The target is 2-amino-4-hydroxy-6-hydroxymethyldihydropteridine diphosphokinase from Gammaproteobacteria.

Target sequence: MPLVALGLGSNIQRQQHLTRALEALEALATPYPLQLSRVFESPAVDFDDERPFYNMIVAFETELSPAAIDRHCKAIERDNGRPAGPAKFVARTLDIDLLLWGDRVEQGGARRLPREDIDRYAFVLHPLAELLPGHRHPVSGLTFAELWASFDAATQPHWAIDFVWGKRRISRSDEV

Starting minibinder: MIKKSILRKYVELYFRNEKDRGKIREGFRRLAEKAGKGEREKREILEEMLRVLEELEREARRR

All structures and effects described here are computed predictions, and none has been confirmed by experiment.

## Variant 1: I6T+L13W+N17Q

I6T+L13W+N17Q is predicted to strongly destabilize the complex relative to the starting design. All three positions lie in the binder's first helix, where I6 rests on the target's F47 to E50 loop, L13 sits among target E41, P43, P52 and W159, and N17 also touches W159. The variant has no reliable pose. Tryptophan may be too large for the leucine's site, but the three effects cannot be separated.

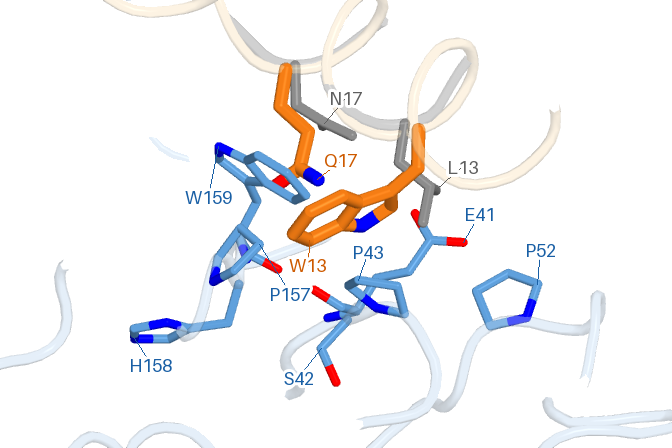
L13W and N17Q laid onto the earlier pose, with old side chains in gray, new ones in orange, and target residues including E41, P43, P52 and W159 in blue. Each close-up shows one of several predicted models, with close polar atoms joined by dashes; some don't hold up in repeat predictions, and the text doesn't count them.

## Variant 2: K9I

K9I alone brings a large predicted destabilization. K9, in helix 1, lies against target E50, and with isoleucine there the binder cannot be placed with confidence. A branched, nonpolar side chain is plausibly a poor neighbor for this acidic loop.

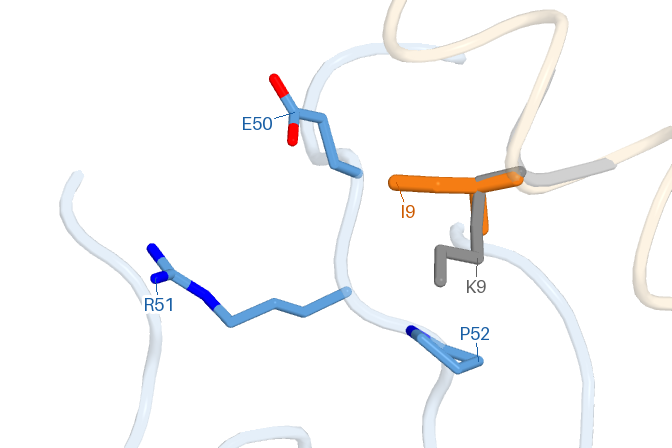
K9I overlaid on the earlier pose, beside target E50, R51 and P52.

## Variant 3: L13A+Y14F

With L13A+Y14F, the complex is predicted to be far less stable. Alanine removes most of the side chain that reaches target P43, P52 and W159, while phenylalanine drops the hydroxyl from a ring lying on target P157 and W159. Lost leucine packing is a reasonable suspect, though there is no dependable structure to check.

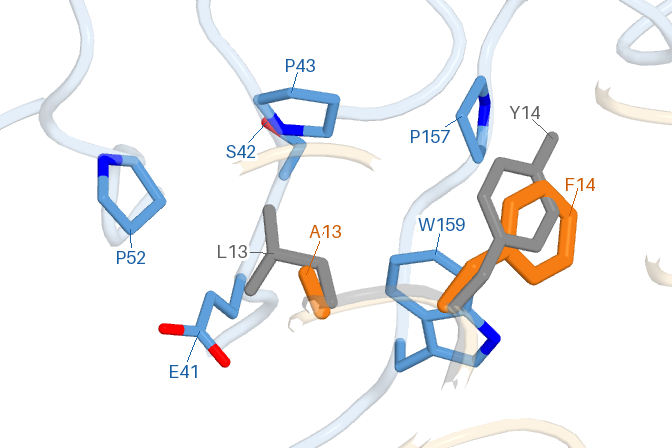
L13A and Y14F on the earlier pose, with target P43, P52, P157 and W159.

## Variant 4: R30H+L31I

R30H+L31I is predicted to stabilize the complex. In helix 2, histidine keeps the arginine's contact with target A154, while position 31 trades target F47 for T155 and P157. Isoleucine branches closer to the backbone than leucine and may fit that loop better, although neither mutation is tested alone. Both are carried forward in the best design so far.

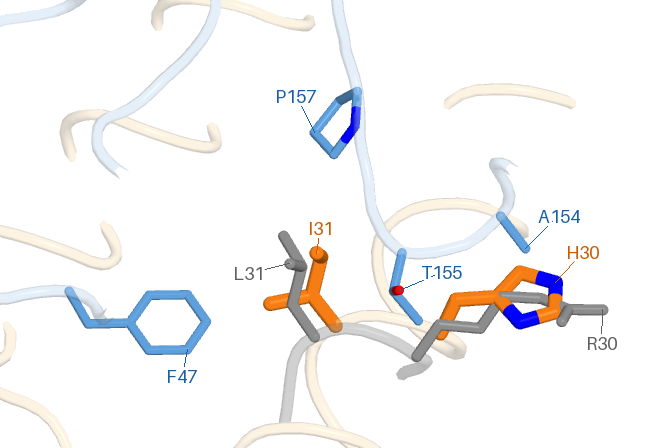
L31I and R30H with target F47, A154, T155 and P157.

## Variant 5: I31Y

Adding I31Y is predicted to destabilize the complex. Tyrosine leaves target T155 and P157 for F47. Binder L13 gains a contact with target S42, but binder Y10 loses F47 and binder H30 loses A154. The larger ring seems to disturb its neighbors' packing, and I31 stays.

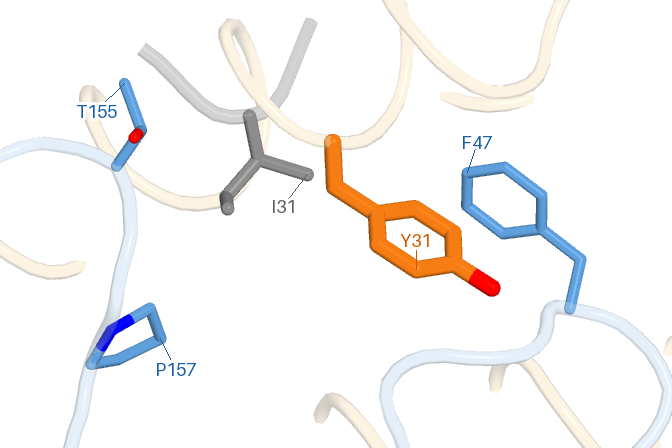
I31Y with target F47, T155 and P157.

## Variant 6: S5R+Y14F+K34S

The prediction for S5R+Y14F+K34S is a less stable complex. R5 replaces a hydrogen bond to target E50 with a salt bridge, F14 keeps target P157 and W159, and S34 keeps target F47 but gives up T155. Elsewhere, binder Y10 gains a hydrogen bond to the backbone of target D49 and binder E18 meets W159, yet binder I2 and I6 both come off F47. The lost packing may outweigh the new polar contacts.

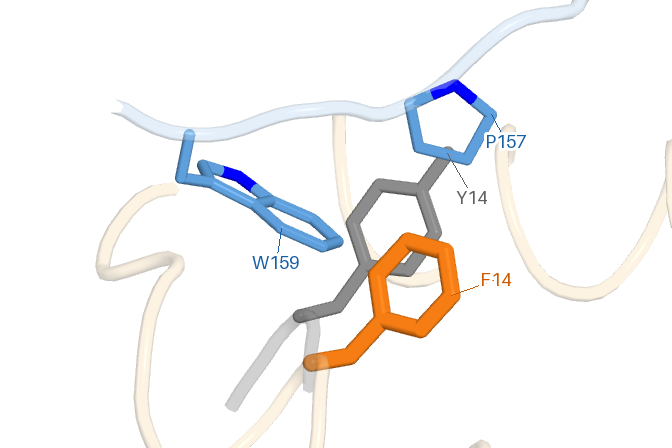
Y14F against target P157 and W159.

## Variant 7: H30N

On its own, H30N is predicted to stabilize the complex. Asparagine still lies against target A154 and adds a hydrogen bond to its backbone, while binder K34 picks up one to the backbone of target V45. A compact amide is a natural partner for exposed loop backbone, which may explain the gain. N30 joins I31 in the best design so far.

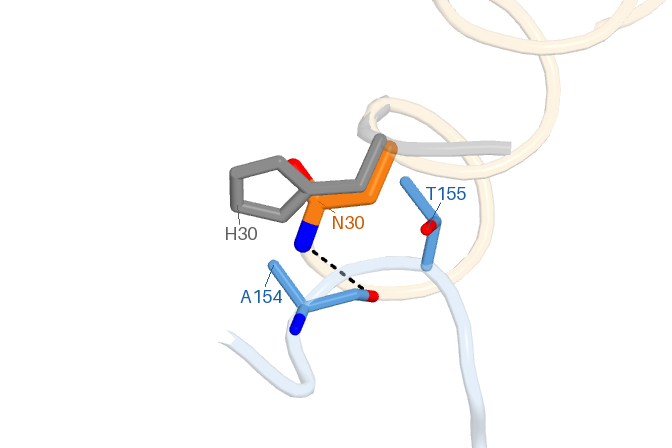
H30N beside target A154 and T155.

## Variant 8: E18R

E18R is predicted to destabilize the complex severely. E18, in the loop after helix 1, only grazes target W159, and the arginine variant yields no trustworthy pose. So faint a contact does not explain the result.

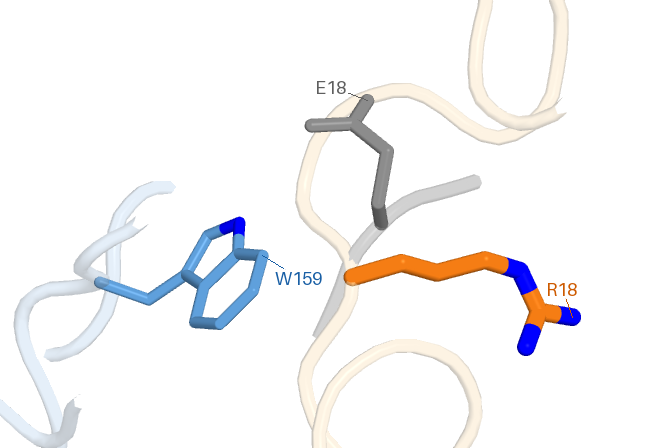
E18R superimposed on the earlier pose, near target W159.

## Variant 9: L13E+Y14E+R16A

A large destabilization is predicted for L13E+Y14E+R16A, and the binder's placement becomes uncertain. Two carboxylates replace side chains that cover target P43, P52, P157 and W159, and alanine cannot keep the salt bridge from binder R16 to target E41. Burying charge on prolines and a tryptophan is probably costly, though any of the three mutations could contribute.

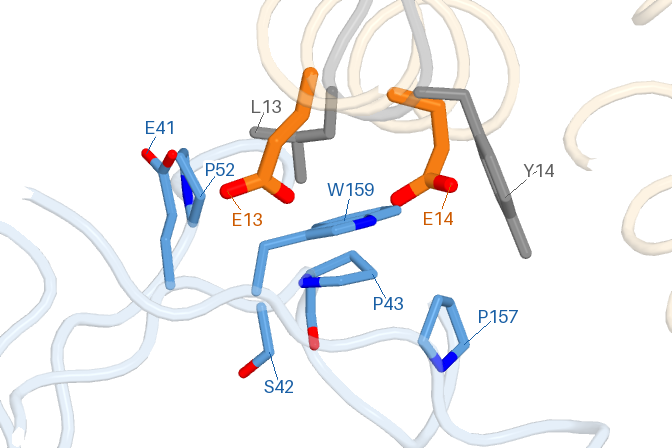
L13E and Y14E on the earlier pose, facing target E41, P43, P52, P157 and W159.

## Variant 10: Y14R

Y14R by itself is predicted to make the complex much less stable. The tyrosine lies on target P157 and W159, whereas the arginine variant finds no convincing position. This patch likely prefers an aromatic ring to a flexible, charged chain.

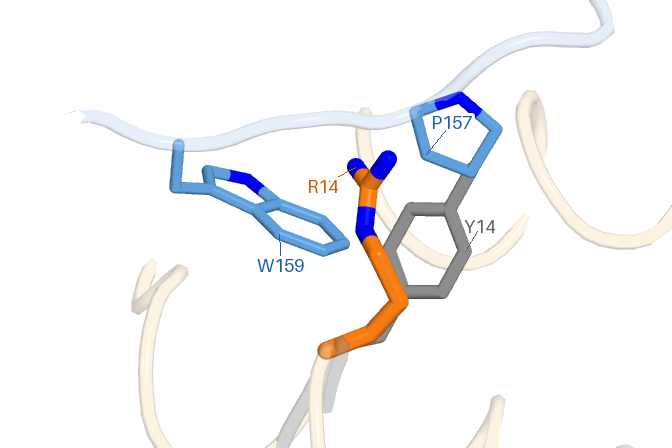
Y14R laid onto the earlier pose, next to target P157 and W159.

## Variant 11: Y14I+I45L+L56F

Y14I+I45L+L56F is predicted to greatly destabilize the complex. I14 still reaches target P157 and W159, but binder L13 and R16 lose their contacts with target E41, salt bridge included, and binder S5 no longer packs against target E50. Binder positions 45 and 56, in helix 3, make no consistent target contact before or after. Removing the ring may shift helix 1, or the helix 3 mutations may alter the binder's own packing.

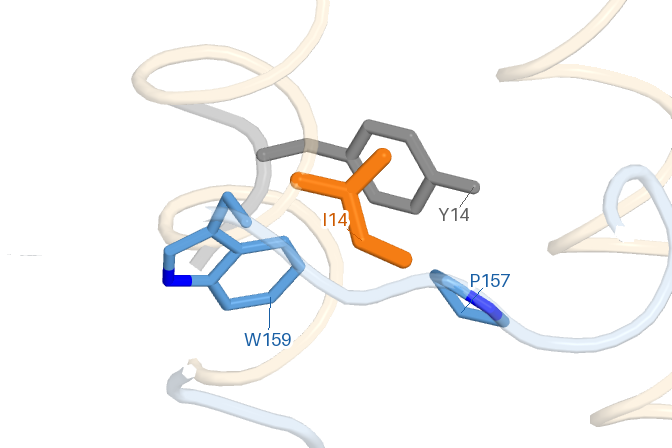
Y14I with target P157 and W159.

## Variant 12: L13F+N17D+E18R

For L13F+N17D+E18R, predicted stability falls sharply. L13 and N17 both help cover target W159, and no clear pose shows what their replacements do. Since E18R alone already has a large effect, this says little about F13 or D17.

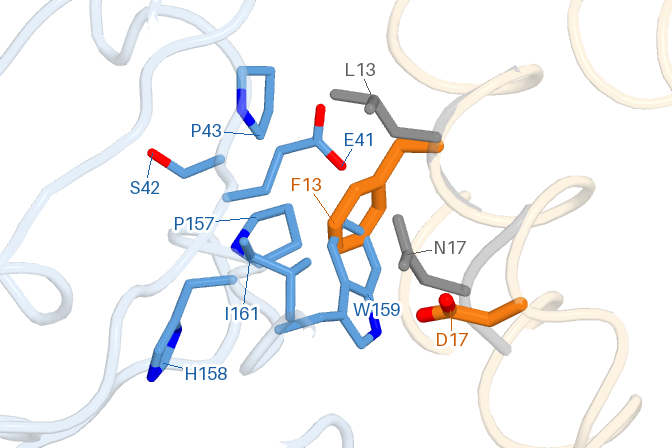
L13F and N17D overlaid on the earlier pose, with target E41, P43, W159 and I161.

## Variant 13: E18D+A35V

E18D+A35V is predicted to destabilize the complex heavily, leaving the pose unresolved. A35, in helix 2, touches target F47, where valine may be too bulky. Aspartate keeps the charge at binder position 18 but shortens its reach near target W159, so either mutation could be responsible.

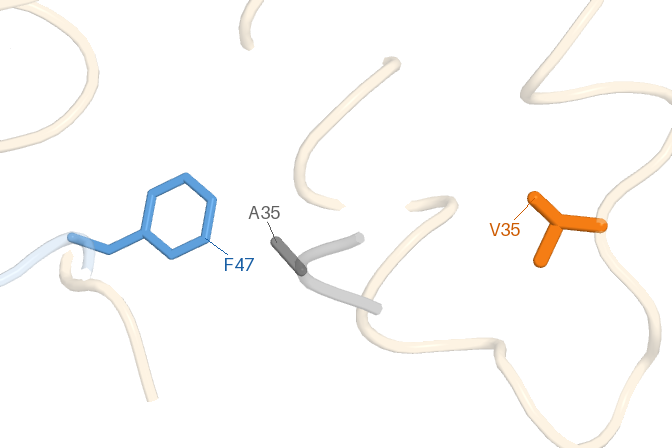
A35V on the earlier pose, beside target F47.

## Variant 14: N17G

N17G gives a large predicted loss of stability, with no reliable placement of the binder. Glycine removes the side chain resting on target W159 and is also a poor helix former. Lost packing and a looser end to helix 1 are both plausible causes.

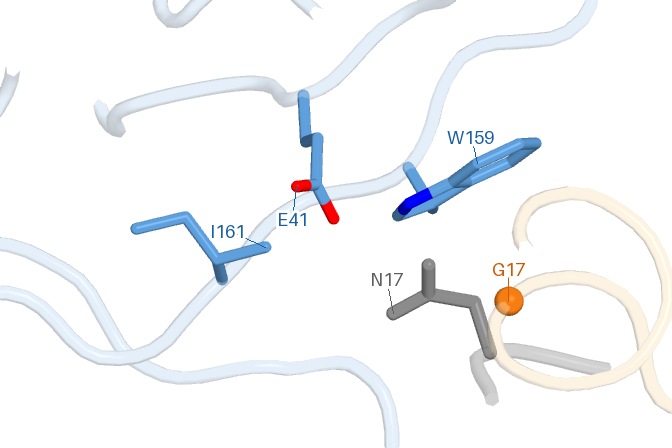
N17G with target E41, W159 and I161.

## Variant 15: L13K+A35I

Together, L13K+A35I are predicted to strongly destabilize the complex. Lysine brings a charge to the leucine's site among target P43, P52 and W159, and isoleucine adds bulk where alanine meets target F47. Either could hurt, and the modelled pose is too uncertain to tell them apart.

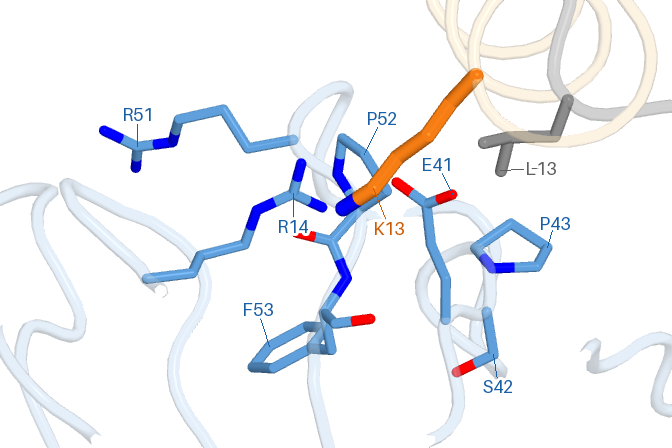
L13K superimposed on the earlier pose, among target R14, E41, P43 and P52.

## Variant 16: E18A+K34R

The complex is predicted to be far less stable with E18A+K34R. K34 lies against target F47 and T155 and hydrogen bonds to the V45 backbone, an arrangement that may not accommodate arginine's broader tip. No dependable pose emerges, however, and every variant that replaces binder E18 fares badly, so E18A is also a suspect.

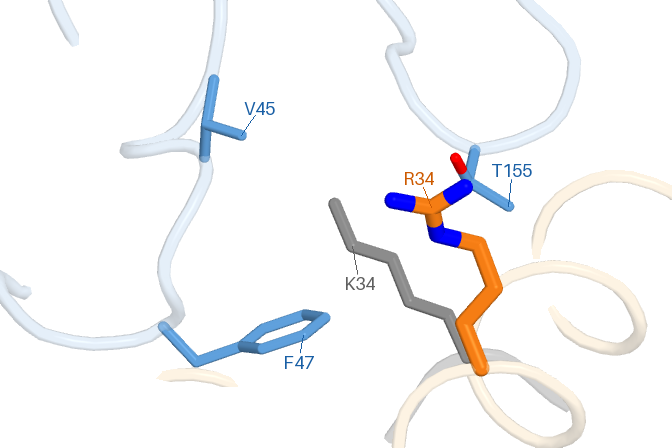
K34R laid onto the earlier pose, with target V45, F47 and T155.

## Variant 17: I2V+K9N+K34F

I2V+K9N+K34F is predicted to stabilize the complex. V2 keeps target F47, N9 keeps target E50, and F34 keeps target F47 and T155. Two hydrogen bonds to the target backbone disappear, from binder position 34 to V45 and from binder Y10 to A44.

Aromatic packing between F34 and target F47 may more than repay them, although no variant isolates it. N9 also suggests that position 9 can do without a positive charge, so the trouble with K9I may be its shape or nonpolar character. All three mutations are carried forward.

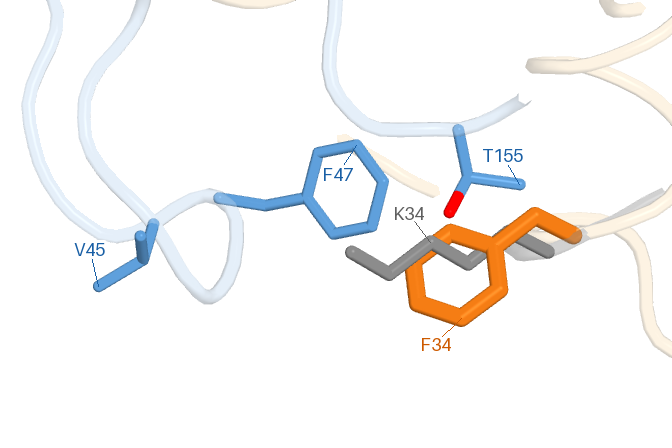
K34F with target V45, F47 and T155.

## Variant 18: Y10Q+R16I

Y10Q+R16I is predicted to destabilize the complex by a wide margin. In the best design so far, Y10 spans target P43, F47 and P157, and R16 forms a salt bridge with target E41 despite the nearby positive charge of target R14. The variant adopts a different pose, with Q10 just brushing target Q35 and L131, and I16 against target R168. One or both original residues probably help hold the binder at its site.

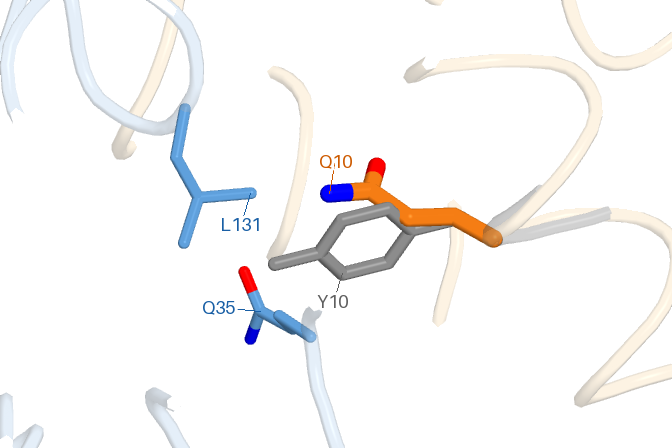
Y10Q with the old binder laid onto the new pose, near target Q35 and L131.

## What the predictions favor

The best design overall is variant 17, which carries I2V+K9N+R30N+L31I+K34F and is predicted to form a far more stable complex than the starting design.

Final sequence: MVKKSILRNYVELYFRNEKDRGKIREGFRNIAEFAGKGEREKREILEEMLRVLEELEREARRR

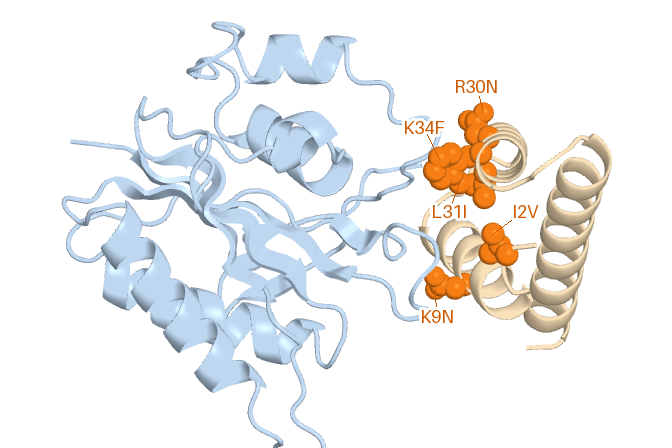
The whole final complex, with the target in pale blue, the binder in pale orange, and side chains that differ from the start as orange spheres.

The predictions favor a binder that covers the target's F47, W159 and nearby prolines with well-fitted nonpolar side chains. On helix 1, that means tyrosine at 10, leucine at 13 and an aromatic ring at 14, although only position 14 is tested alone. On helix 2, they favor isoleucine over tyrosine at 31, by target T155, and a small amide at 30, by target A154. The best combination surrounds target F47 with binder V2, I6, Y10, F34 and A35.

Around this core, the favored binder residues are polar: S5 and N9 beside target E50, R16 and N17 pairing with target E41, and E18, which hydrogen bonds to target W159 in the final model.

The clearest things to avoid in the binder are isoleucine at 9, tyrosine at 31, arginine at 14 or 18, and glycine at 17. Combined mutations also argue, less directly, against resizing or charging L13, enlarging A35, replacing Y10 and R16 together, or trading packing on target F47 for extra polar contacts.